The target is a Dabb family protein from Clostridium.

Target sequence: MIRHIVSWNYREDLSKEENYKNARKVKEDLEGLKDKIEGIKFIEVIIDPIKSCTADVILISEFETMKELDYYQVHDEHVKVGKFIRANLTNRQCIDYEF

Starting nanobody binder, numbered sequentially along its chain: AVQLQASGGGFVQPGGSLRLSCAASGFTKGQDIMGWFRQAPGKEREFVSAIHLVLDKTYYADSVKGRFTISRDNSKNTVYLQMNSLRAEDTATYYCARQSVSLRVFRRGTSGYDVWGQGTQVTVSS

Predicted structure:
Amino acid sequence: MIRHIVSWNYREDLSKEENYKNARKVKEDLEGLKDKIEGIKFIEVIIDPIKSCTADVILISEFETMKELDYYQVHDEHVKVGKFIRANLTNRQCIDYEF
Amino acid sequence: AVQLQASGGGFVQPGGSLRLSCAASGFTKGQDIMGWFRQAPGKEREFVSAIHLVLDKTYYADSVKGRFTISRDNSKNTVYLQMNSLRAEDTATYYCARQSVSLRVFRRGTSGYDVWGQGTQVTVSS
């Protein structure tokens, strides 16, 4: 099993309200990929992390093998969501590991 | 437009074997699932098997598990259904289908598929 975790921060040049609206769209769009891309075993986006968390938006996902993760990452539906994310969130960090 | 053609049907005795083929071209990127369905006279078209052409993941109806094997050639242009231990209840017209542009994950229902081939008849009788 592969766990794929990605975190982002809000844009400093946007209001809190606008950043949160964007975060809600990211959550909806990424979680919706479970119905559009074969091979996603688990997907959840957290947009209300607790106060000790330094990230503003967190993707937690799981795939059976690297093959499924690679298929997800290059899939055109994922690429579409990625464009919105790159335009509206910053400071991408990625944590990938086998378990 | 892309068309699918199922072939390889025929008449066979119970316990016999047949191999069906489905040739296709012109897939839209991301439509990576090919399916087999069958329809007996007076019945609804039912799911038989499917394969994900990139992930090589396979799916089977409970009624055919252990008897039927879906596979593909290396070019991904042709999908095969090896049917072993055939029974009278396997008698049907067999159709191949290509995954829907709007439903890009595996589905058992016909709504998961946009392009359908003409069928090939399989008749299992003594």

All structures and binding effects described here are computed predictions, not measurements.

V to E at binder position 54, in CDR2: keep or toss, binding-wise?

Prediction: Toss; modelled binding worsens. The binder's V54 rests against target Y71 and hydrogen-bonds through its backbone to target K67. With glutamate, no reliable pose emerges, perhaps because a charge suits that aromatic ring poorly.

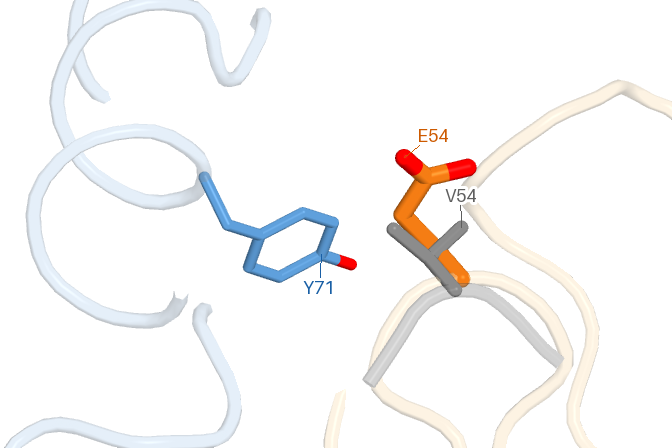
V to E at position 54 beside target Y71, with the old side chain gray, the new one orange and target residues blue. Only one of the repeated predictions is pictured each time, with dashes for its possible hydrogen bonds; the discussion ignores those that don't recur across predictions.

Does L to K at binder position 55 leave the target bound more firmly than the parent sequence, the best design so far, does?

Prediction: No, less firmly. The binder's L55 nestles among target E38, K67, E68 and Y71. Lysine might seem a match for the glutamates, but the variant cannot be placed with confidence, suggesting that nonpolar packing matters more.

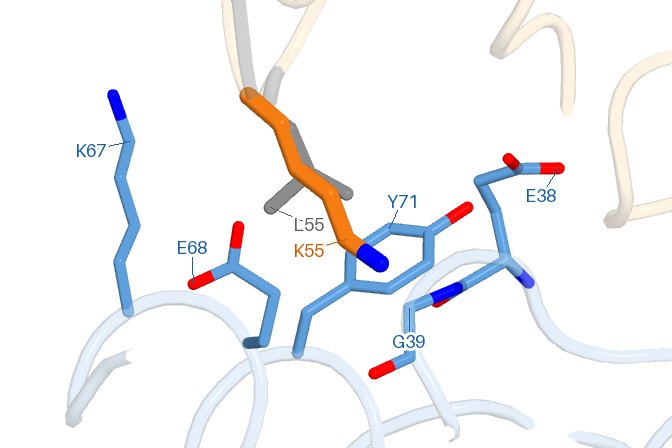
L to K at position 55, overlaid on the earlier pose, with target E38, K67, E68 and Y71.

L to D at binder position 55: good idea or bad idea for binding?

Prediction: Bad idea; computed binding drops. The pose is again uncertain. Aspartate probably cannot replace leucine's packing, and target E38 and E68 may repel it.

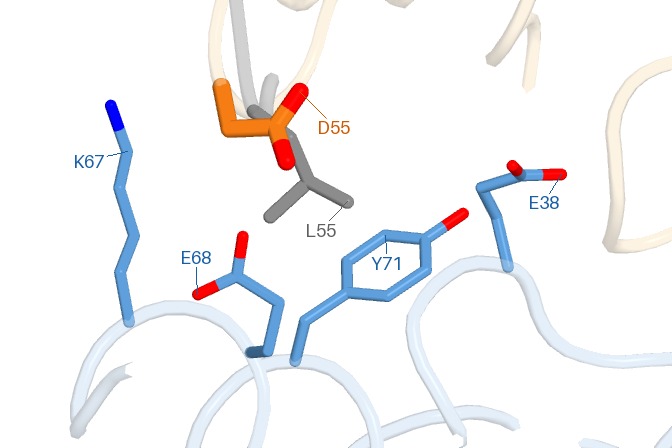
L to D at position 55, overlaid on the earlier pose, with target E38, K67, E68 and Y71.

Y to A at binder position 59, in CDR2: keep or toss?

Prediction: Toss; binding is expected to worsen. The binder's Y59 hydrogen-bonds to target E38. Alanine's side chain cannot, which may be why no convincing pose appears.

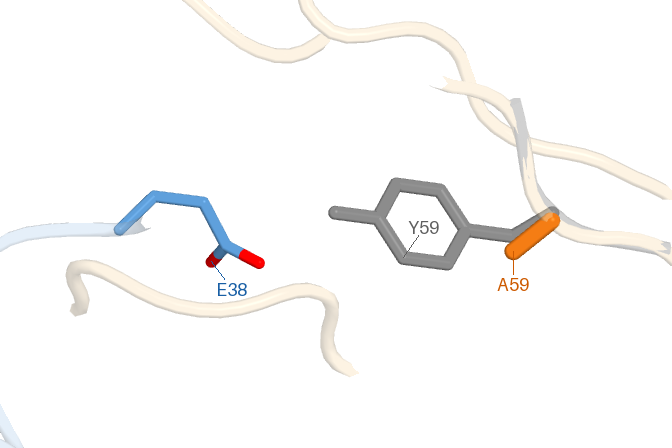
Y to A at position 59, overlaid on the earlier pose, with target E38.

Is the target held more firmly with V to T at binder position 105, in CDR3?

Prediction: No, about as firmly. Threonine resembles valine in shape and lies against the same target stretch, D35 through E38. The backbone bond from binder V54 to target K67 disappears at no evident cost. The parent sequence stays.

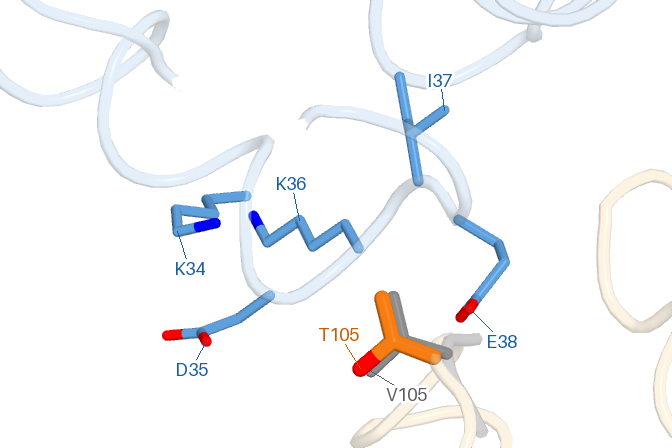
V to T at position 105, with target K34 through E38.

Is H to N at binder position 52, in CDR2, a good idea or a bad one?

Prediction: A bad one; modelled binding drops. The binder's H52 touches target E38 and Y71 and hydrogen-bonds to the latter. Asparagine can also form hydrogen bonds, yet leaves the pose unresolved, so the ring's shape probably matters.

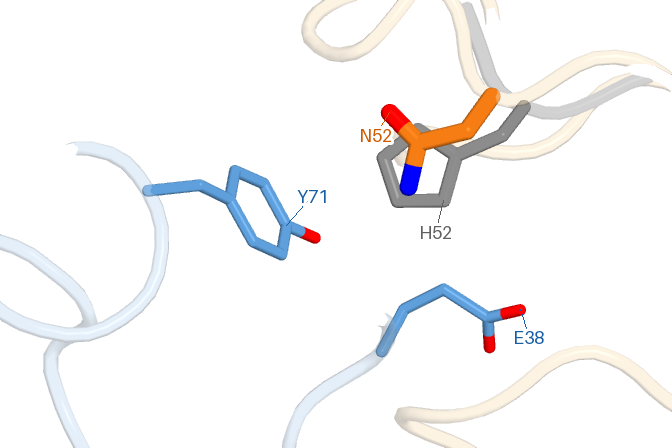
H to N at position 52, with target E38 and Y71.

K to Y at binder position 57, with L to Y at position 103: keep or toss?

Prediction: Keep; computed binding improves, and both swaps enter the parent sequence. In CDR2, K57 only grazes target E38, whereas Y57 lies against target E38 and E68 and hydrogen-bonds to E68. Neither residue at 103, in CDR3, makes lasting contact. That points toward Y57, though this trial cannot separate the swaps.

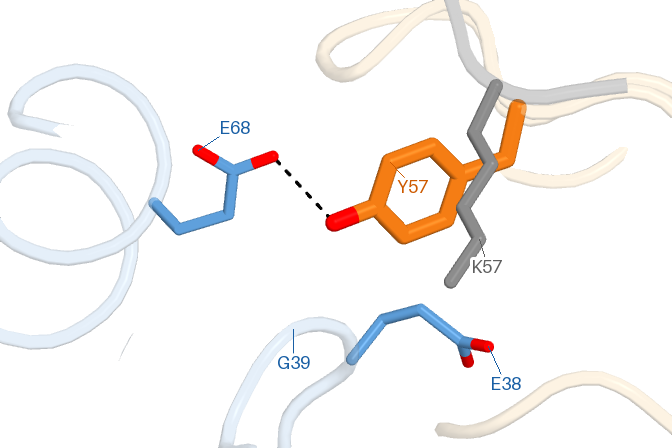
K to Y at position 57, with target E38, G39 and E68.

Does S to A at binder position 102, in CDR3, give a firmer hold than the parent sequence has?

Prediction: No, about as firm. Neither residue steadily touches the target in this pose, so the hydroxyl seems to contribute little. Serine stays.

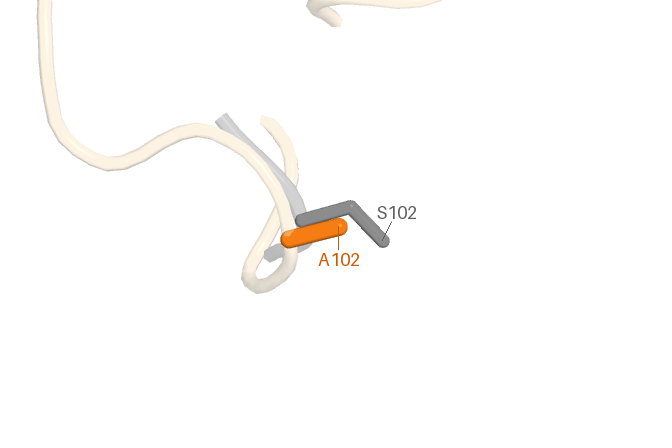
S to A at position 102, with no target residue near enough to draw.

Y to K at binder position 113, in CDR3: good idea or bad idea?

Prediction: Good idea; modelled affinity rises, and K113 joins the parent sequence. Neither residue makes lasting target contact, but the pose shifts. The binder's S102 gains hydrogen bonds to the backbone of target K34 and D35, including a backbone-to-backbone bond with D35. Binder D56 loses its salt bridge to target K67, and binder R104 loses both its salt bridge to target D76 and its packing against K36. The contacts do not explain how the swap causes this shift.

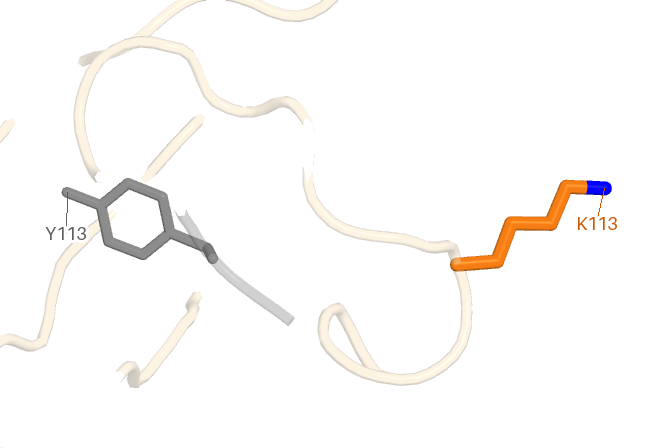
Y to K at position 113, with the old binder overlaid on the new pose and no target residue near enough to draw.

Y to H at binder position 57, with V to H at position 101: keep or toss?

Prediction: Toss; computed binding worsens. The binder's H57 still touches and hydrogen-bonds to target E68 but no longer rests on E38. Either residue at 101 only brushes target D35 and K36. The smaller ring at 57 may be responsible, though neither swap is tested alone.

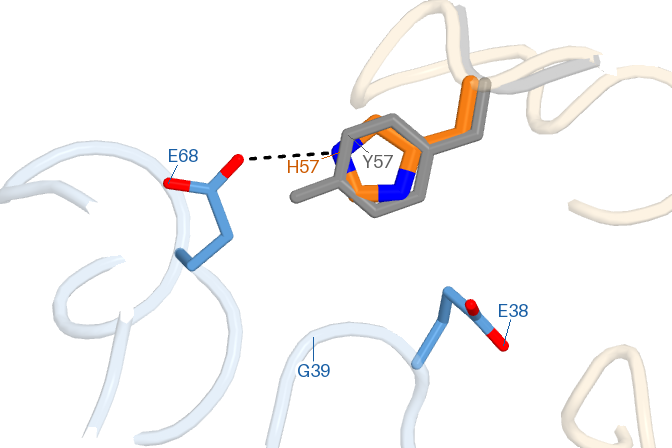
Y to H at position 57, with target E38, G39 and E68.

Does Y to R at binder position 59 leave the target bound more firmly?

Prediction: No, far less firmly. Arginine could in principle pair with target E38, tyrosine's hydrogen-bond partner, but no dependable pose results. Since alanine also fares worse, the site seems to favor a hydroxyl held on a rigid ring.

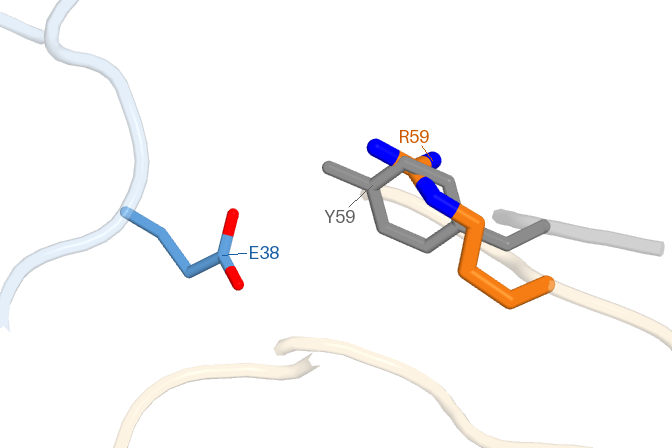
Y to R at position 59, with target E38.

Y to G at binder position 103: good idea or bad idea?

Prediction: Neither, really. Modelled binding holds steady, and tyrosine stays. In the shifted pose, this residue hydrogen-bonds to target E38 through its backbone, which glycine also does. Binder Y59 gains packing against target E38, while binder S102 loses its bond to target K34 and its packing against D35.

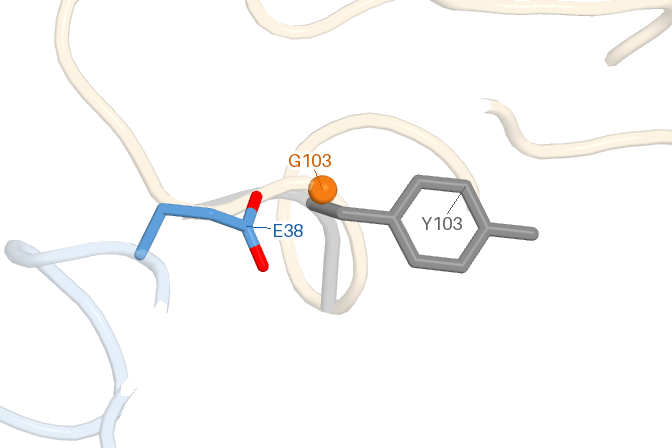
Y to G at position 103, with target E38.

S to N at binder position 102: keep or toss?

Prediction: Toss; binding is expected to worsen. Asparagine still bonds to the backbone of target K34 and D35 and also touches E38, but the backbone-to-backbone bond with D35 is gone. Binder V105 loses its packing against that residue too. The larger side chain may push the two backbones apart.

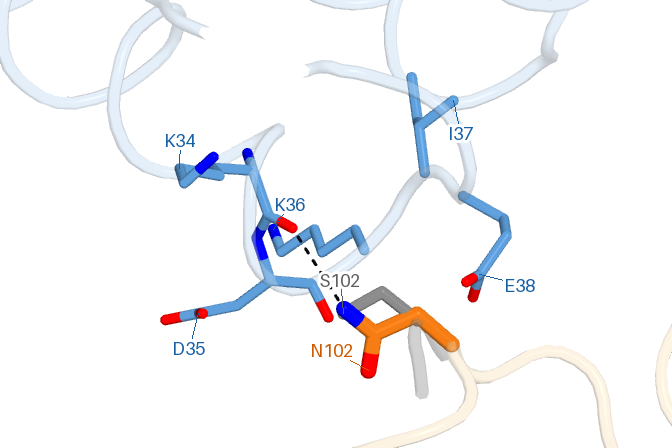
S to N at position 102, with target K34 through E38.

Is the target held more firmly with S to G at binder position 100, in CDR3?

Prediction: No, about as firmly. Both residues merely skim target K36, so there is probably little to gain or lose. The parent sequence is unchanged.

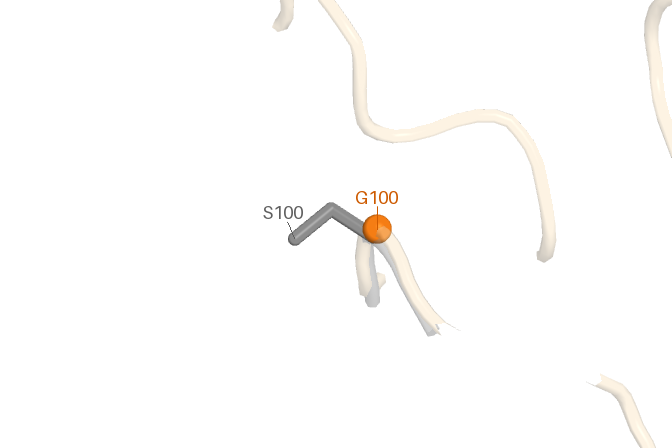
S to G at position 100, with no target residue near enough to draw.

Is Y to T at binder position 57 a good idea or a bad one?

Prediction: A bad one; computed binding drops. Tyrosine's packing against target E38 and E68 vanishes, along with its hydrogen bond to E68. Threonine has a hydroxyl but apparently lacks the reach. This single swap shows that tyrosine contributes here in the model.

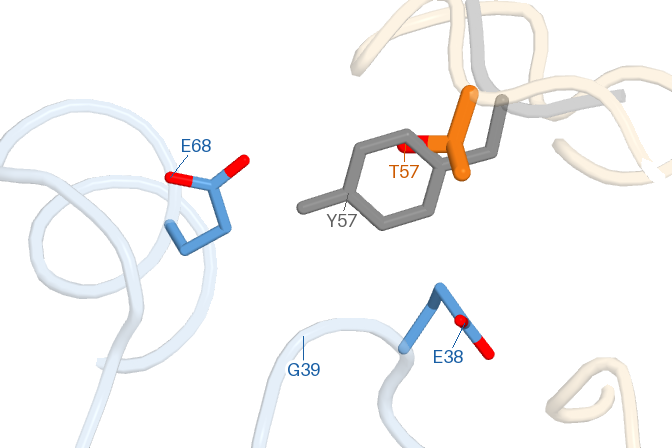
Y to T at position 57, with target E38, G39 and E68.

D to E at binder position 32, in CDR1, with L to V at position 55: keep or toss?

Prediction: Toss; modelled binding worsens. The binder's E32 keeps the hydrogen bond to target Y71 but loses the packing there. Its shorter V55 reaches target E38 and Y71 but no longer K67 or E68. Elsewhere, binder Y59 gains packing against target E38, and binder R104 comes near the like charge of target K34. Lost packing and repulsion may both contribute, and neither swap can be singled out.

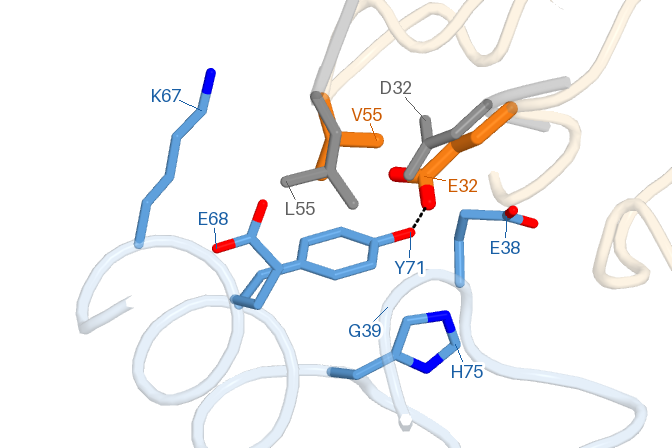
L to V at position 55 and D to E at position 32, with target E38, K67, E68, Y71 and H75.

Does L to K at binder position 55, now made in the current parent sequence, leave the target bound more firmly?

Prediction: No, far less firmly. Leucine still sits among target E38, K67, E68 and Y71, and lysine again yields no trustworthy pose. The shifted interface apparently still relies on a nonpolar side chain here.

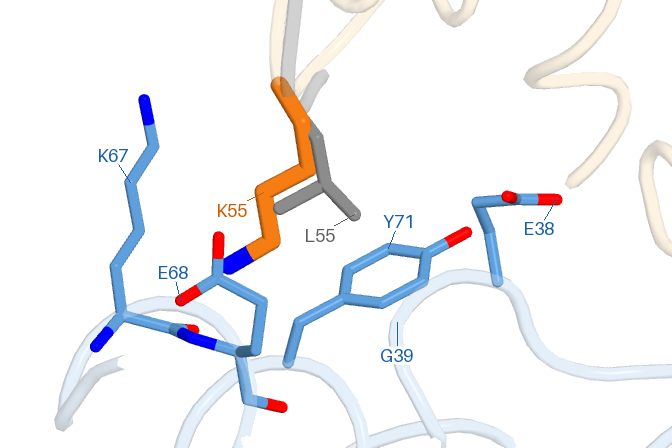
L to K at position 55, overlaid on the earlier pose, with target E38, K67, E68 and Y71.

S to A at binder position 102, now made in the current parent sequence: good idea or bad idea?

Prediction: Good idea; computed affinity rises, and the swap is kept. Alanine gives up serine's side-chain bonds to the backbone of target K34 and D35, but retains the packing and backbone-to-backbone bond with D35. The contacts alone do not explain the gain; perhaps a methyl group is cheaper to bury than a hydroxyl. The same swap makes no difference before the pose shifts, when this position lacks steady contact.

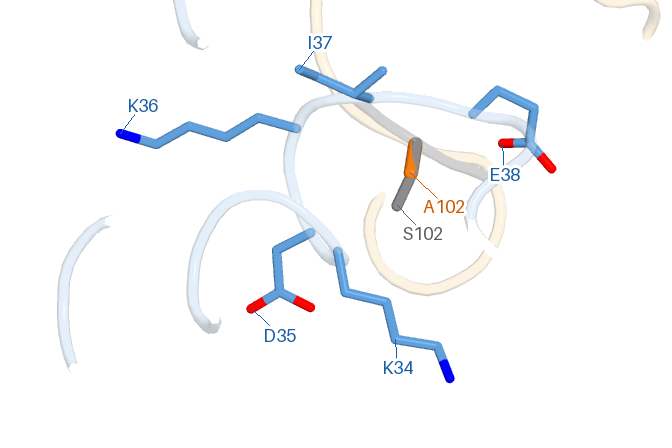
S to A at position 102, with target K34 through E38.

The best design overall carries K to Y at position 57, S to A at position 102, L to Y at position 103 and Y to K at position 113. It is predicted to bind far better than the start, with moderate confidence in its interface.

Final sequence: AVQLQASGGGFVQPGGSLRLSCAASGFTKGQDIMGWFRQAPGKEREFVSAIHLVLDYTYYADSVKGRFTISRDNSKNTVYLQMNSLRAEDTATYYCARQSVAYRVFRRGTSGKDVWGQGTQVTVSS

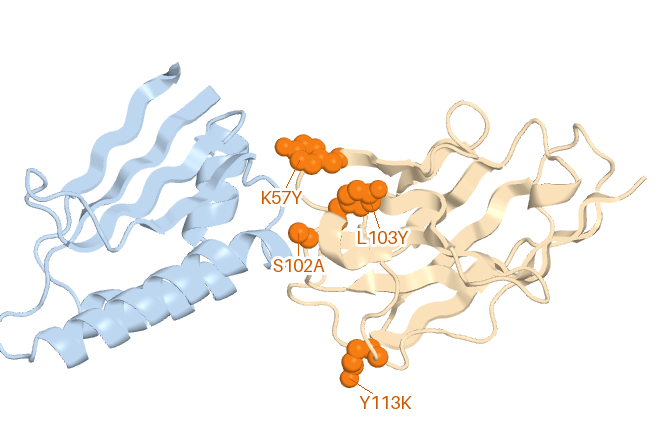
The whole final complex, with the target pale blue, the binder pale orange and side chains that differ from the start as orange spheres.

What does this target want from a binder?

The predictions favor rings and nonpolar packing around target E38, K67, E68 and Y71. On the binder, that means leucine at 55, histidine at 52, and tyrosines at 57 and 59 whose hydroxyls reach the target's glutamates. Binder V54 and D32 add contact with target Y71.

In CDR3, they favor a small residue at 102, preferably alanine, pairing backbone to backbone with target D35. Binder position 103 also bonds through its backbone and tolerates glycine, while lysine at 113 appears to help indirectly. The final model adds salt bridges from binder K29 to target D76 and from binder R104 to target D35, though no trial tests them.

The predictions argue against charges at binder positions 54, 55 and 59, even beside an opposite charge, against smaller side chains at 52, 57 and 59, and against extra bulk at 102.